# Mutations in a minibinder against an Actinomycetota glyoxalase-family protein

The surface this binder covers combines exposed hydrophobic residues on loops and a strand, several charged side chains, and one face of a neighboring helix. It belongs to an Actinomycetota protein of the glyoxalase/bleomycin resistance protein/dioxygenase superfamily.

Target sequence: MENEDLFTCIDHVAYACPDADEAAKFYIETFGWHEIHREENPEQGILEIMMAPAAELTPDMTQVQMISPISETSTTAKWLEQHNGRAGLHHMAWRVDDIDAVSATLRERGVRLLYDEPKIGTGGNRINFMHPKSGRGVLIELTQYPKNA

Starting binder, 92 residues: SEEEEKKIEEMIELIEEAMEKYPGLLNAREQTVLKSALKVVKDEGIASLVDGDPLKKGLVKSAAQEVIKMLMTSVPSDEAEEIIDKLFDYLQ

Backbone model:
Amino acid sequence: MENEDLFTCIDHVAYACPDADEAAKFYIETFGWHEIHREENPEQGILEIMMAPAAELTPDMTQVQMISPISETSTTAKWLEQHNGRAGLHHMAWRVDDIDAVSATLRERGVRLLYDEPKIGTGGNRINFMHPKSGRGVLIELTQYPKNA
Amino acid sequence: SEEEEKKIEEMIELIEEAMEKYPGLLNAREQTVLKSALKVVKDEGIASLVDGDPLKKGLVKSAAQEVIKMLMTSVPSDEAEEIIDKLFDYLQ
């Protein structure tokens, strides 16, 4: 375990902004990025748009997640207010092959994790979050995709 | 034990402090669920929770985790860091 790589890739970088639809259109028209998926989440009051630099995804391709509020009460609306109304980096998700083994190694190294056992997220992924100090100023999510043996 | 009861009492106070300091932290449904769970714990006494009801311990822990999650996703971490640190200490 001492010299073993813990993470397979950055799964996504999340970008909070006032208008995710406008930001996505700008990325498409200016940078040639591709929209992979979009979803409104009424419970959280946000619009999520997943963007990739190529139309055909490779397994380890990092995506940009654009999130914007669709409700005044959303946590994203509050985040933007605290960020002077400006878009900015909200969080990163780091992908792991085995979140239980990686979590044990991280805890041994003094990293605090929010959950004792990973929670089930979107698509059946297993997720956890680091204490903010371990992320060195960035909120870090750990995510493991379901395995097919 | 009295030490365990004190930790749980401090946790509940921190949760309530976070809700007061950040009144929009939770939506109305989340607030109702959390307040109802904390009321049950307070009405039945923290001592009974420590002495043998793992379900009520799980409710307080889950409430703390939810509050930490919402703080991390809603406010700059340096602004809420003290509350987050204290809540994480309880979870350890």

At the outset, binder helices 4 and 5 lie across target L114, F129, P132 and L139, with salt bridges to target R112, D116 and K133. Helix 2 adds a salt bridge to target E43. All structures here, and all gains, losses and neutral results, are computed estimates rather than measurements. Each variant is compared with its parent, the best design up to that point.

## Q65→L and S74→V

Together, Q65→L and S74→V in helix 4 are predicted to impair binding severely. In the parent, binder Q65 hydrogen-bonds to the backbone of target L114 and rests against L114 and Y115, while binder S74 touches target T75. The variant cannot be placed reliably on the target. Leucine's side chain cannot form that hydrogen bond, but either mutation could be responsible, and both are dropped.

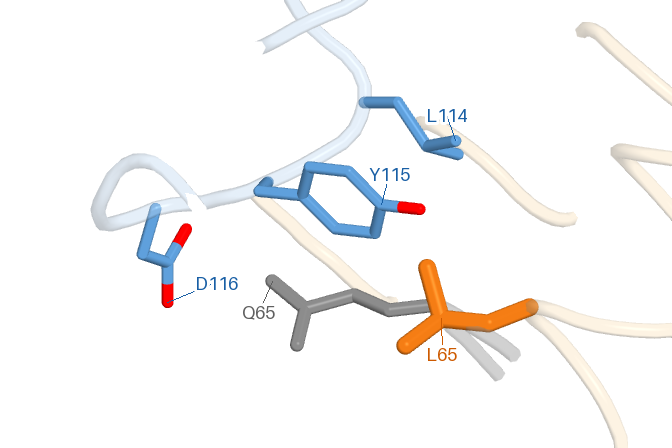
Q65→L, with the old side chain in gray, the new one in orange, and target L114, Y115 and D116 in blue. Dashes in these pictures mark polar contacts in a single prediction; the text follows the consensus of the predictions, so the two can differ.

## S77→L

S77→L in helix 5 gives a predicted gain. Serine only grazes target P132, whereas leucine settles against P132, V138 and L139, so burial of this hydrophobic patch is the likely benefit. Elsewhere, the backbone of binder L25 picks up a hydrogen bond to target K78. This variant becomes the parent.

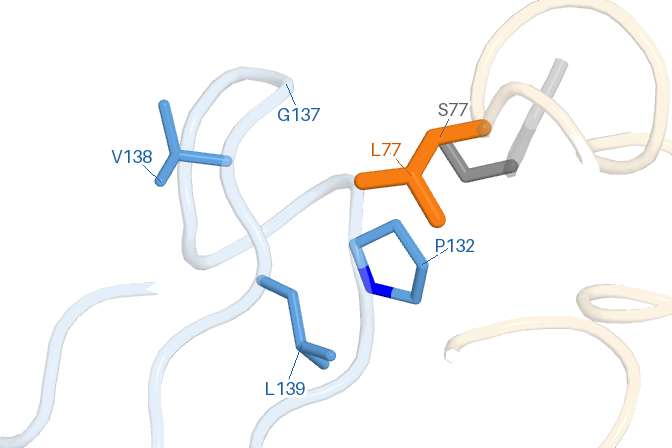
S77→L beside target P132, G137, V138 and L139.

## F88→Q

F88→Q, also in helix 5, is computed to be strongly unfavorable. The parent's ring lies against target R112, L113, L114 and H131, and with glutamine no dependable binding geometry emerges. A polar amide is presumably a poor substitute for that broad nonpolar face. The binder keeps F88.

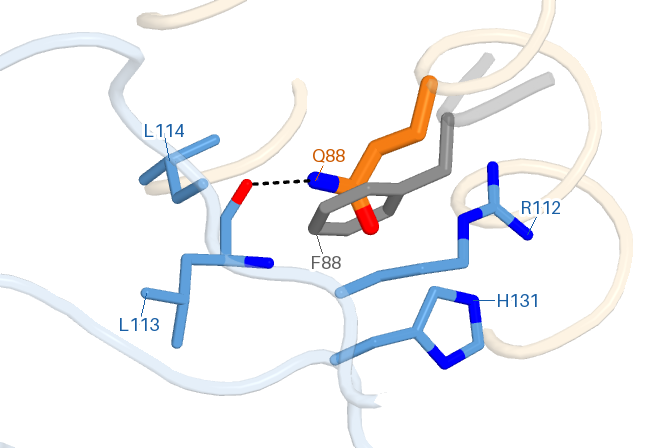
F88→Q with target R112, L113, L114 and H131.

## F88→L

The F88→L variant is a poorer predicted binder and is set aside. Leucine retains only target H131 from the ring's partners, and binder M72 loses touch with target F129 and P132. Taken with the glutamine result, this suggests that the site needs the ring's size and shape as well as its hydrophobicity.

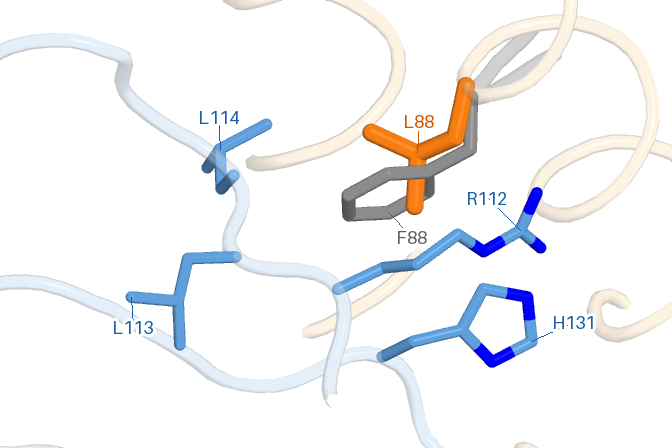
F88→L with target R112, L113, L114 and H131.

## K69→Y

With K69→Y in helix 4, the design outperforms its parent in silico. Lysine touches target L114 and F129, while tyrosine touches only F129 in this model, so added contacts do not explain the gain. An aromatic ring may simply suit the target phenylalanine better than a flexible, charged chain does. The tyrosine is carried forward.

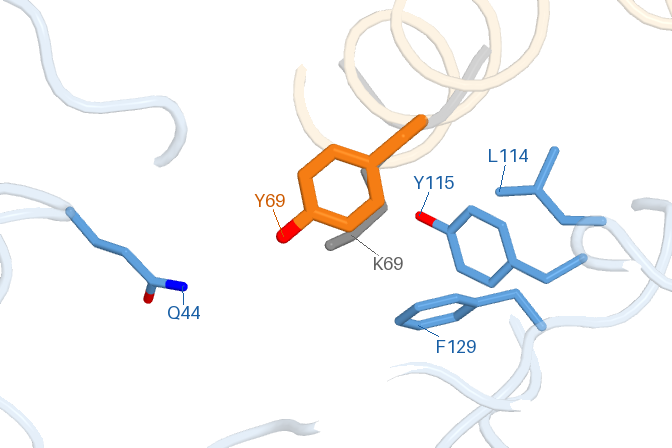
K69→Y among target Q44, L114, Y115 and F129.

## L77→V

Shortening the helix 5 leucine through L77→V brings a predicted loss. Valine touches target P132 and G137 but no longer reaches V138 or L139, and a new hydrogen bond from binder Y69 to target Q44 does not compensate. Like serine, valine appears too short to cover the patch. Leucine stays.

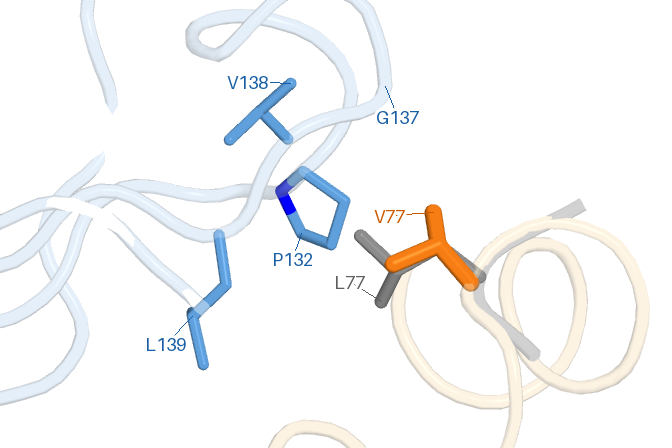
L77→V beside target P132, G137, V138 and L139.

## I68→V

I68→V in helix 4 leaves predicted binding essentially unchanged. Both side chains rest on target L114, so isoleucine's extra carbon seems dispensable. Binder Q92 gains contact with target R112 and a hydrogen bond to the target L113 backbone, without evident benefit. The parent is retained.

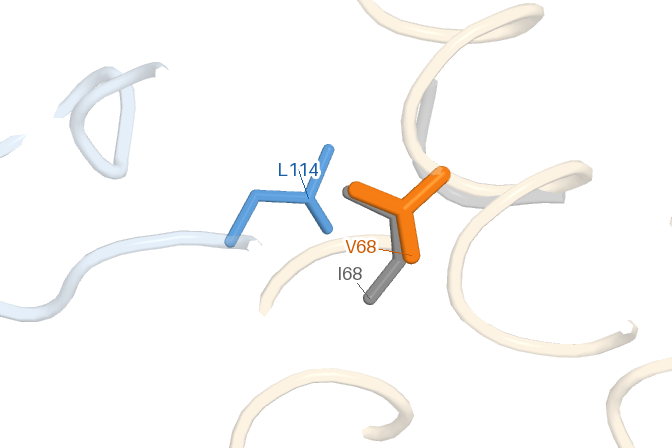
I68→V next to target L114.

## G24→D

The loop mutation G24→D is computed to be neutral and is not adopted. Glycine makes only glancing contact with target K78, while aspartate hydrogen-bonds to it through the backbone. Such a bond does not require a carboxylate, which may be why the added charge brings nothing.

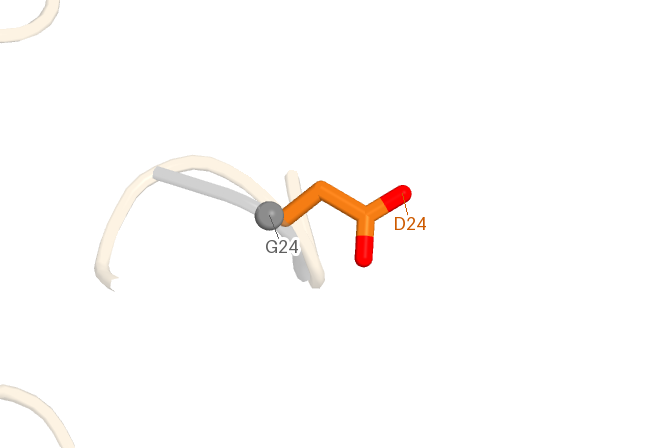
G24→D, with no target residue near enough to be drawn.

## T73→L

T73→L in binder helix 4 is predicted to improve binding. The backbone hydrogen bond to target H90 persists, while the side chain trades its contact with H90 for target Q44 and T75. Nearby, binder S74 forms a main-chain hydrogen bond with target W79, binder P76 meets the same tryptophan, and binder Y69 hydrogen-bonds to target Q44.

Leucine's longer reach and greater helix propensity may seat this end of the helix better, apparently outweighing lost contacts with target K133 and between binder M72 and target P132. The mutation joins the parent.

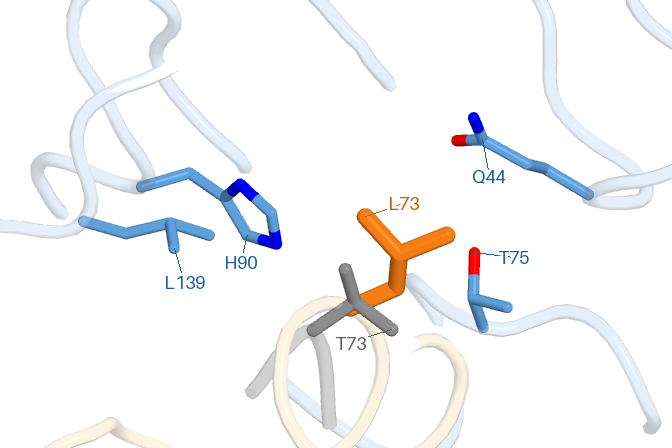
Binder T73→L with target Q44, T75, H90 and L139.

## Y22→L

Y22→L, in the loop after helix 1, produces a large predicted loss. Neither residue holds a steady contact with the target, so direct interactions do not explain it. Other contacts rearrange, with binder P76 leaving target W79 and binder E81 moving from target P132 to K133. Tyrosine may support the binder's own fold, and it is kept.

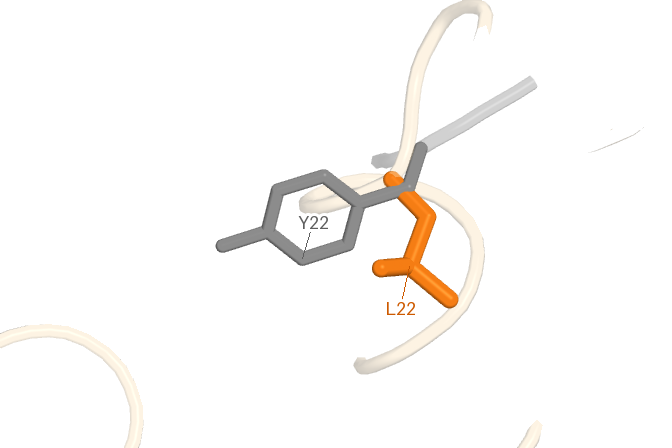
Y22→L, with no target residue within drawing distance.

## M19→K and R29→K

Combining M19→K in helix 1 with R29→K in helix 2 yields a better predicted binder. Position 19 stays clear of the target. Binder R29 has lost its original salt bridge in this parent, and K29 restores the pairing with target E43, although it also approaches the like charge of target K119.

The intervening loop engages too: binder Y22 meets target Q82, and binder N27 hydrogen-bonds to target K78 and the backbone of target T73. The salt bridge is a plausible contributor, but neither mutation is tested alone. Both are carried forward.

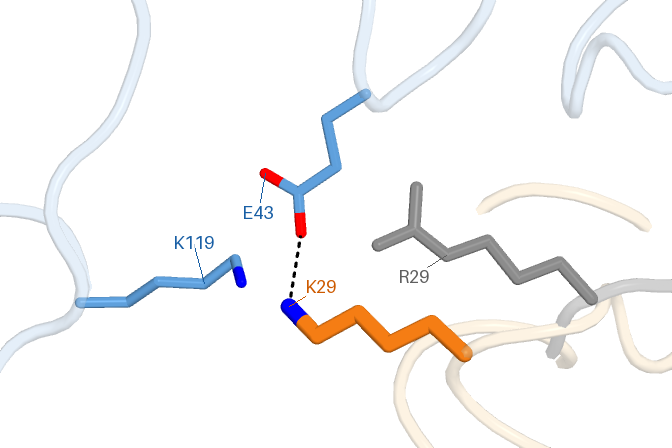
R29→K near target E43 and K119, with the old binder superimposed on the new pose.

## Y22→L with K19 and K29 present

On the updated parent, Y22→L underperforms in silico by a wide margin. Tyrosine now leans on target Q82, a contact leucine fails to make, and the hydrogen bonds from binder L25 and N27 to the target disappear. Because the mutation is unfavorable whether or not the parent touches Q82, a role in shaping the loop is the more consistent inference. Tyrosine again stays.

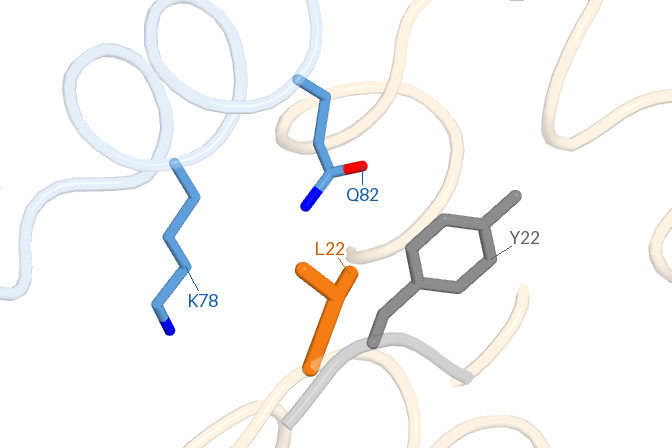
Y22→L near target K78 and Q82.

## V75→I

V75→I, in the loop between helices 4 and 5, makes no appreciable difference to predicted binding. Valine skims target W79, whereas isoleucine reaches target Q82, and binder L73 gains contact with target F129. Placing an extra carbon against a polar glutamine probably offers little. The parent keeps valine.

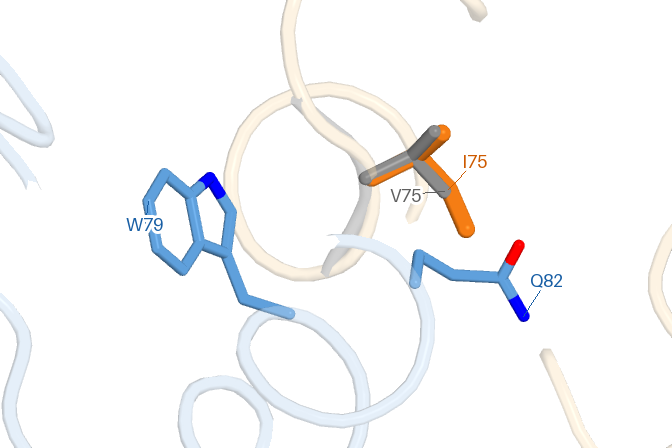
Binder V75→I beside target W79 and Q82.

## K29→L and S74→N

The pairing of K29→L in helix 2 and S74→N in helix 4 is computed to be highly unfavorable. Leucine gives up the salt bridge to target E43. Asparagine still touches target K78 and adds T75, but serine's main-chain hydrogen bond with target W79 is gone. Binder Y22 and N27 also disengage. Either mutation could drive the loss, and neither is kept.

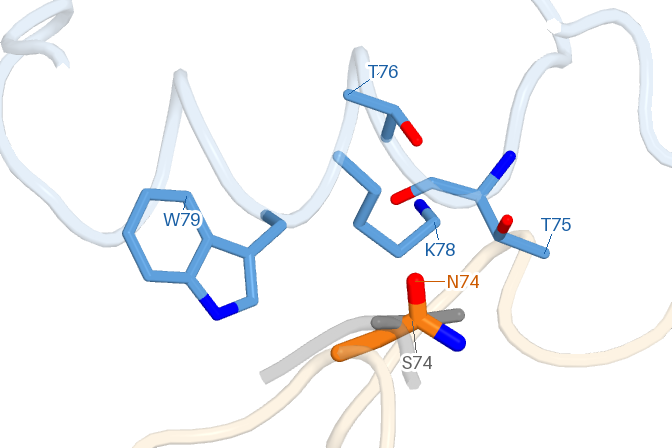
S74→N among target T75, T76, K78 and W79.

## E44→A

Predicted binding holds level with E44→A in binder helix 2. Neither glutamate nor alanine has a lasting target contact, which fits a tolerant site away from the interface. Binder D85 regains its salt bridge to target K133 with no clear effect, and the parent stands.

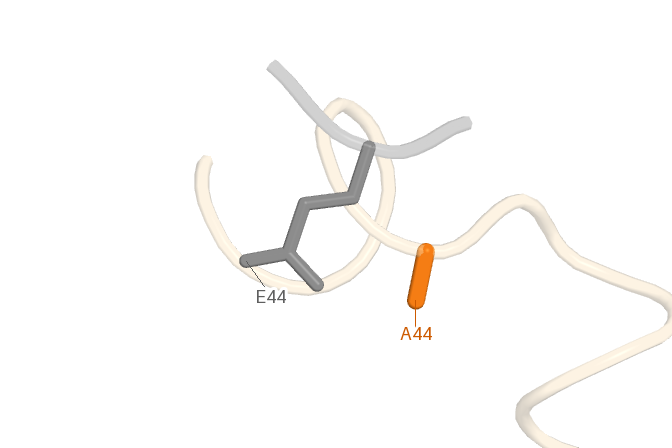
Binder E44→A, with no target residue close enough to show.

## E16→K and L73→I

E16→K in helix 1 and L73→I in helix 4 are jointly predicted to impair binding. Position 16 is off the interface in both forms. Isoleucine preserves leucine's contacts and also presses against target H90, but binder N27 loses its bond to the target T73 backbone and binder Y69 leaves target K119. Branching close to the backbone, which isoleucine shares with threonine, may fit less well here, though the charge reversal cannot be excluded. Both mutations are discarded.

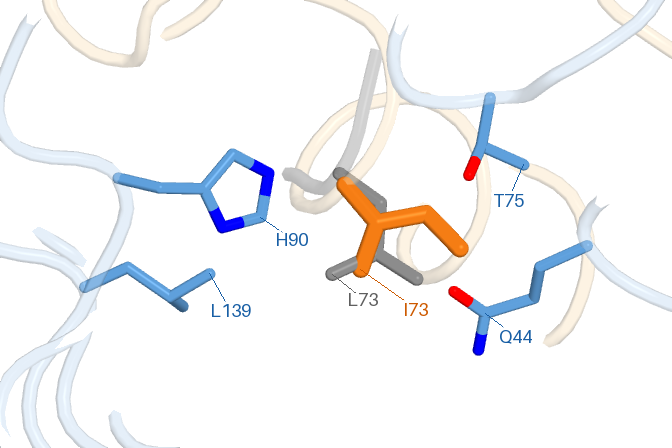
Binder L73→I with target Q44, T75, H90 and L139.

## N27→G and E79→Q

The variant carrying N27→G in the loop before helix 2 and E79→Q in helix 5 roughly matches its parent in silico. Glycine forfeits the hydrogen bonds to target T73 and K78, and binder L25 loses its own bond to that lysine. Binder Q79 hydrogen-bonds to the backbone of target Q82, which glutamate only brushed. The effects may cancel or may each be small. Neither mutation is adopted.

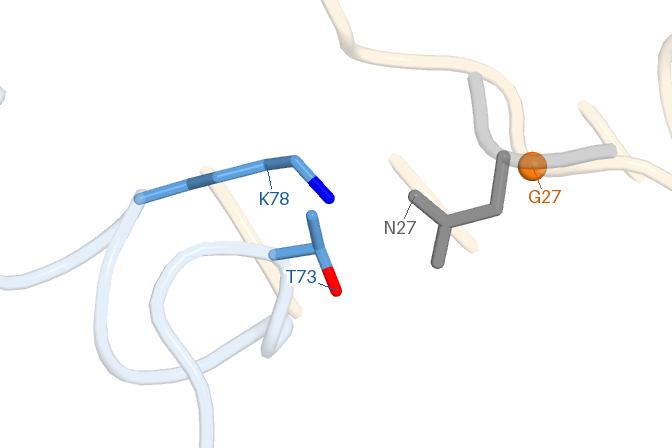
N27→G near target T73 and K78.

## The design with M19→K, R29→K, K69→Y, T73→L and S77→L

The best design overall carries these five mutations. It is a far better predicted binder than the starting design, and its interface is modelled with confidence.

Final sequence: SEEEEKKIEEMIELIEEAKEKYPGLLNAKEQTVLKSALKVVKDEGIASLVDGDPLKKGLVKSAAQEVIYMLMLSVPLDEAEEIIDKLFDYLQ

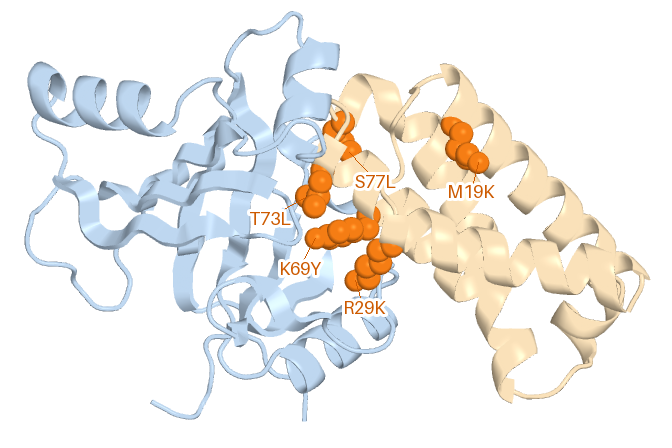
The whole final complex, with the target in pale blue, the binder in pale orange, and side chains that differ from the start as orange spheres.

## What the predictions favor on this target

The predictions favor large hydrophobic side chains along binder helices 4 and 5. Position 88 does best with phenylalanine against target R112, L113, L114 and H131, and position 77 with a leucine that spans target P132, V138 and L139. Tyrosine is preferred to lysine at binder position 69, beside target F129, and leucine to threonine at position 73, beside target Q44 and T75. Binder M72 and I68 complete this face, with valine tolerated at 68.

Around that core, the favored design pairs binder K29 with target E43, binder K61 with target D116, and binder D85 and D89 with target R112. Binder Q65 and S74 hydrogen-bond to the target backbone. None of these is tested in isolation, but the paired mutations that remove Q65, S74 or the charge at 29 bring large predicted losses. Binder Y22 is also favored, probably for structural reasons.

The changes to avoid, by these estimates, are shorter side chains at binder position 77, loss of the ring at 88 and leucine at 22, with caution over any replacement of S74. Extra peripheral contacts from binder positions 24 and 75 bring no predicted gain.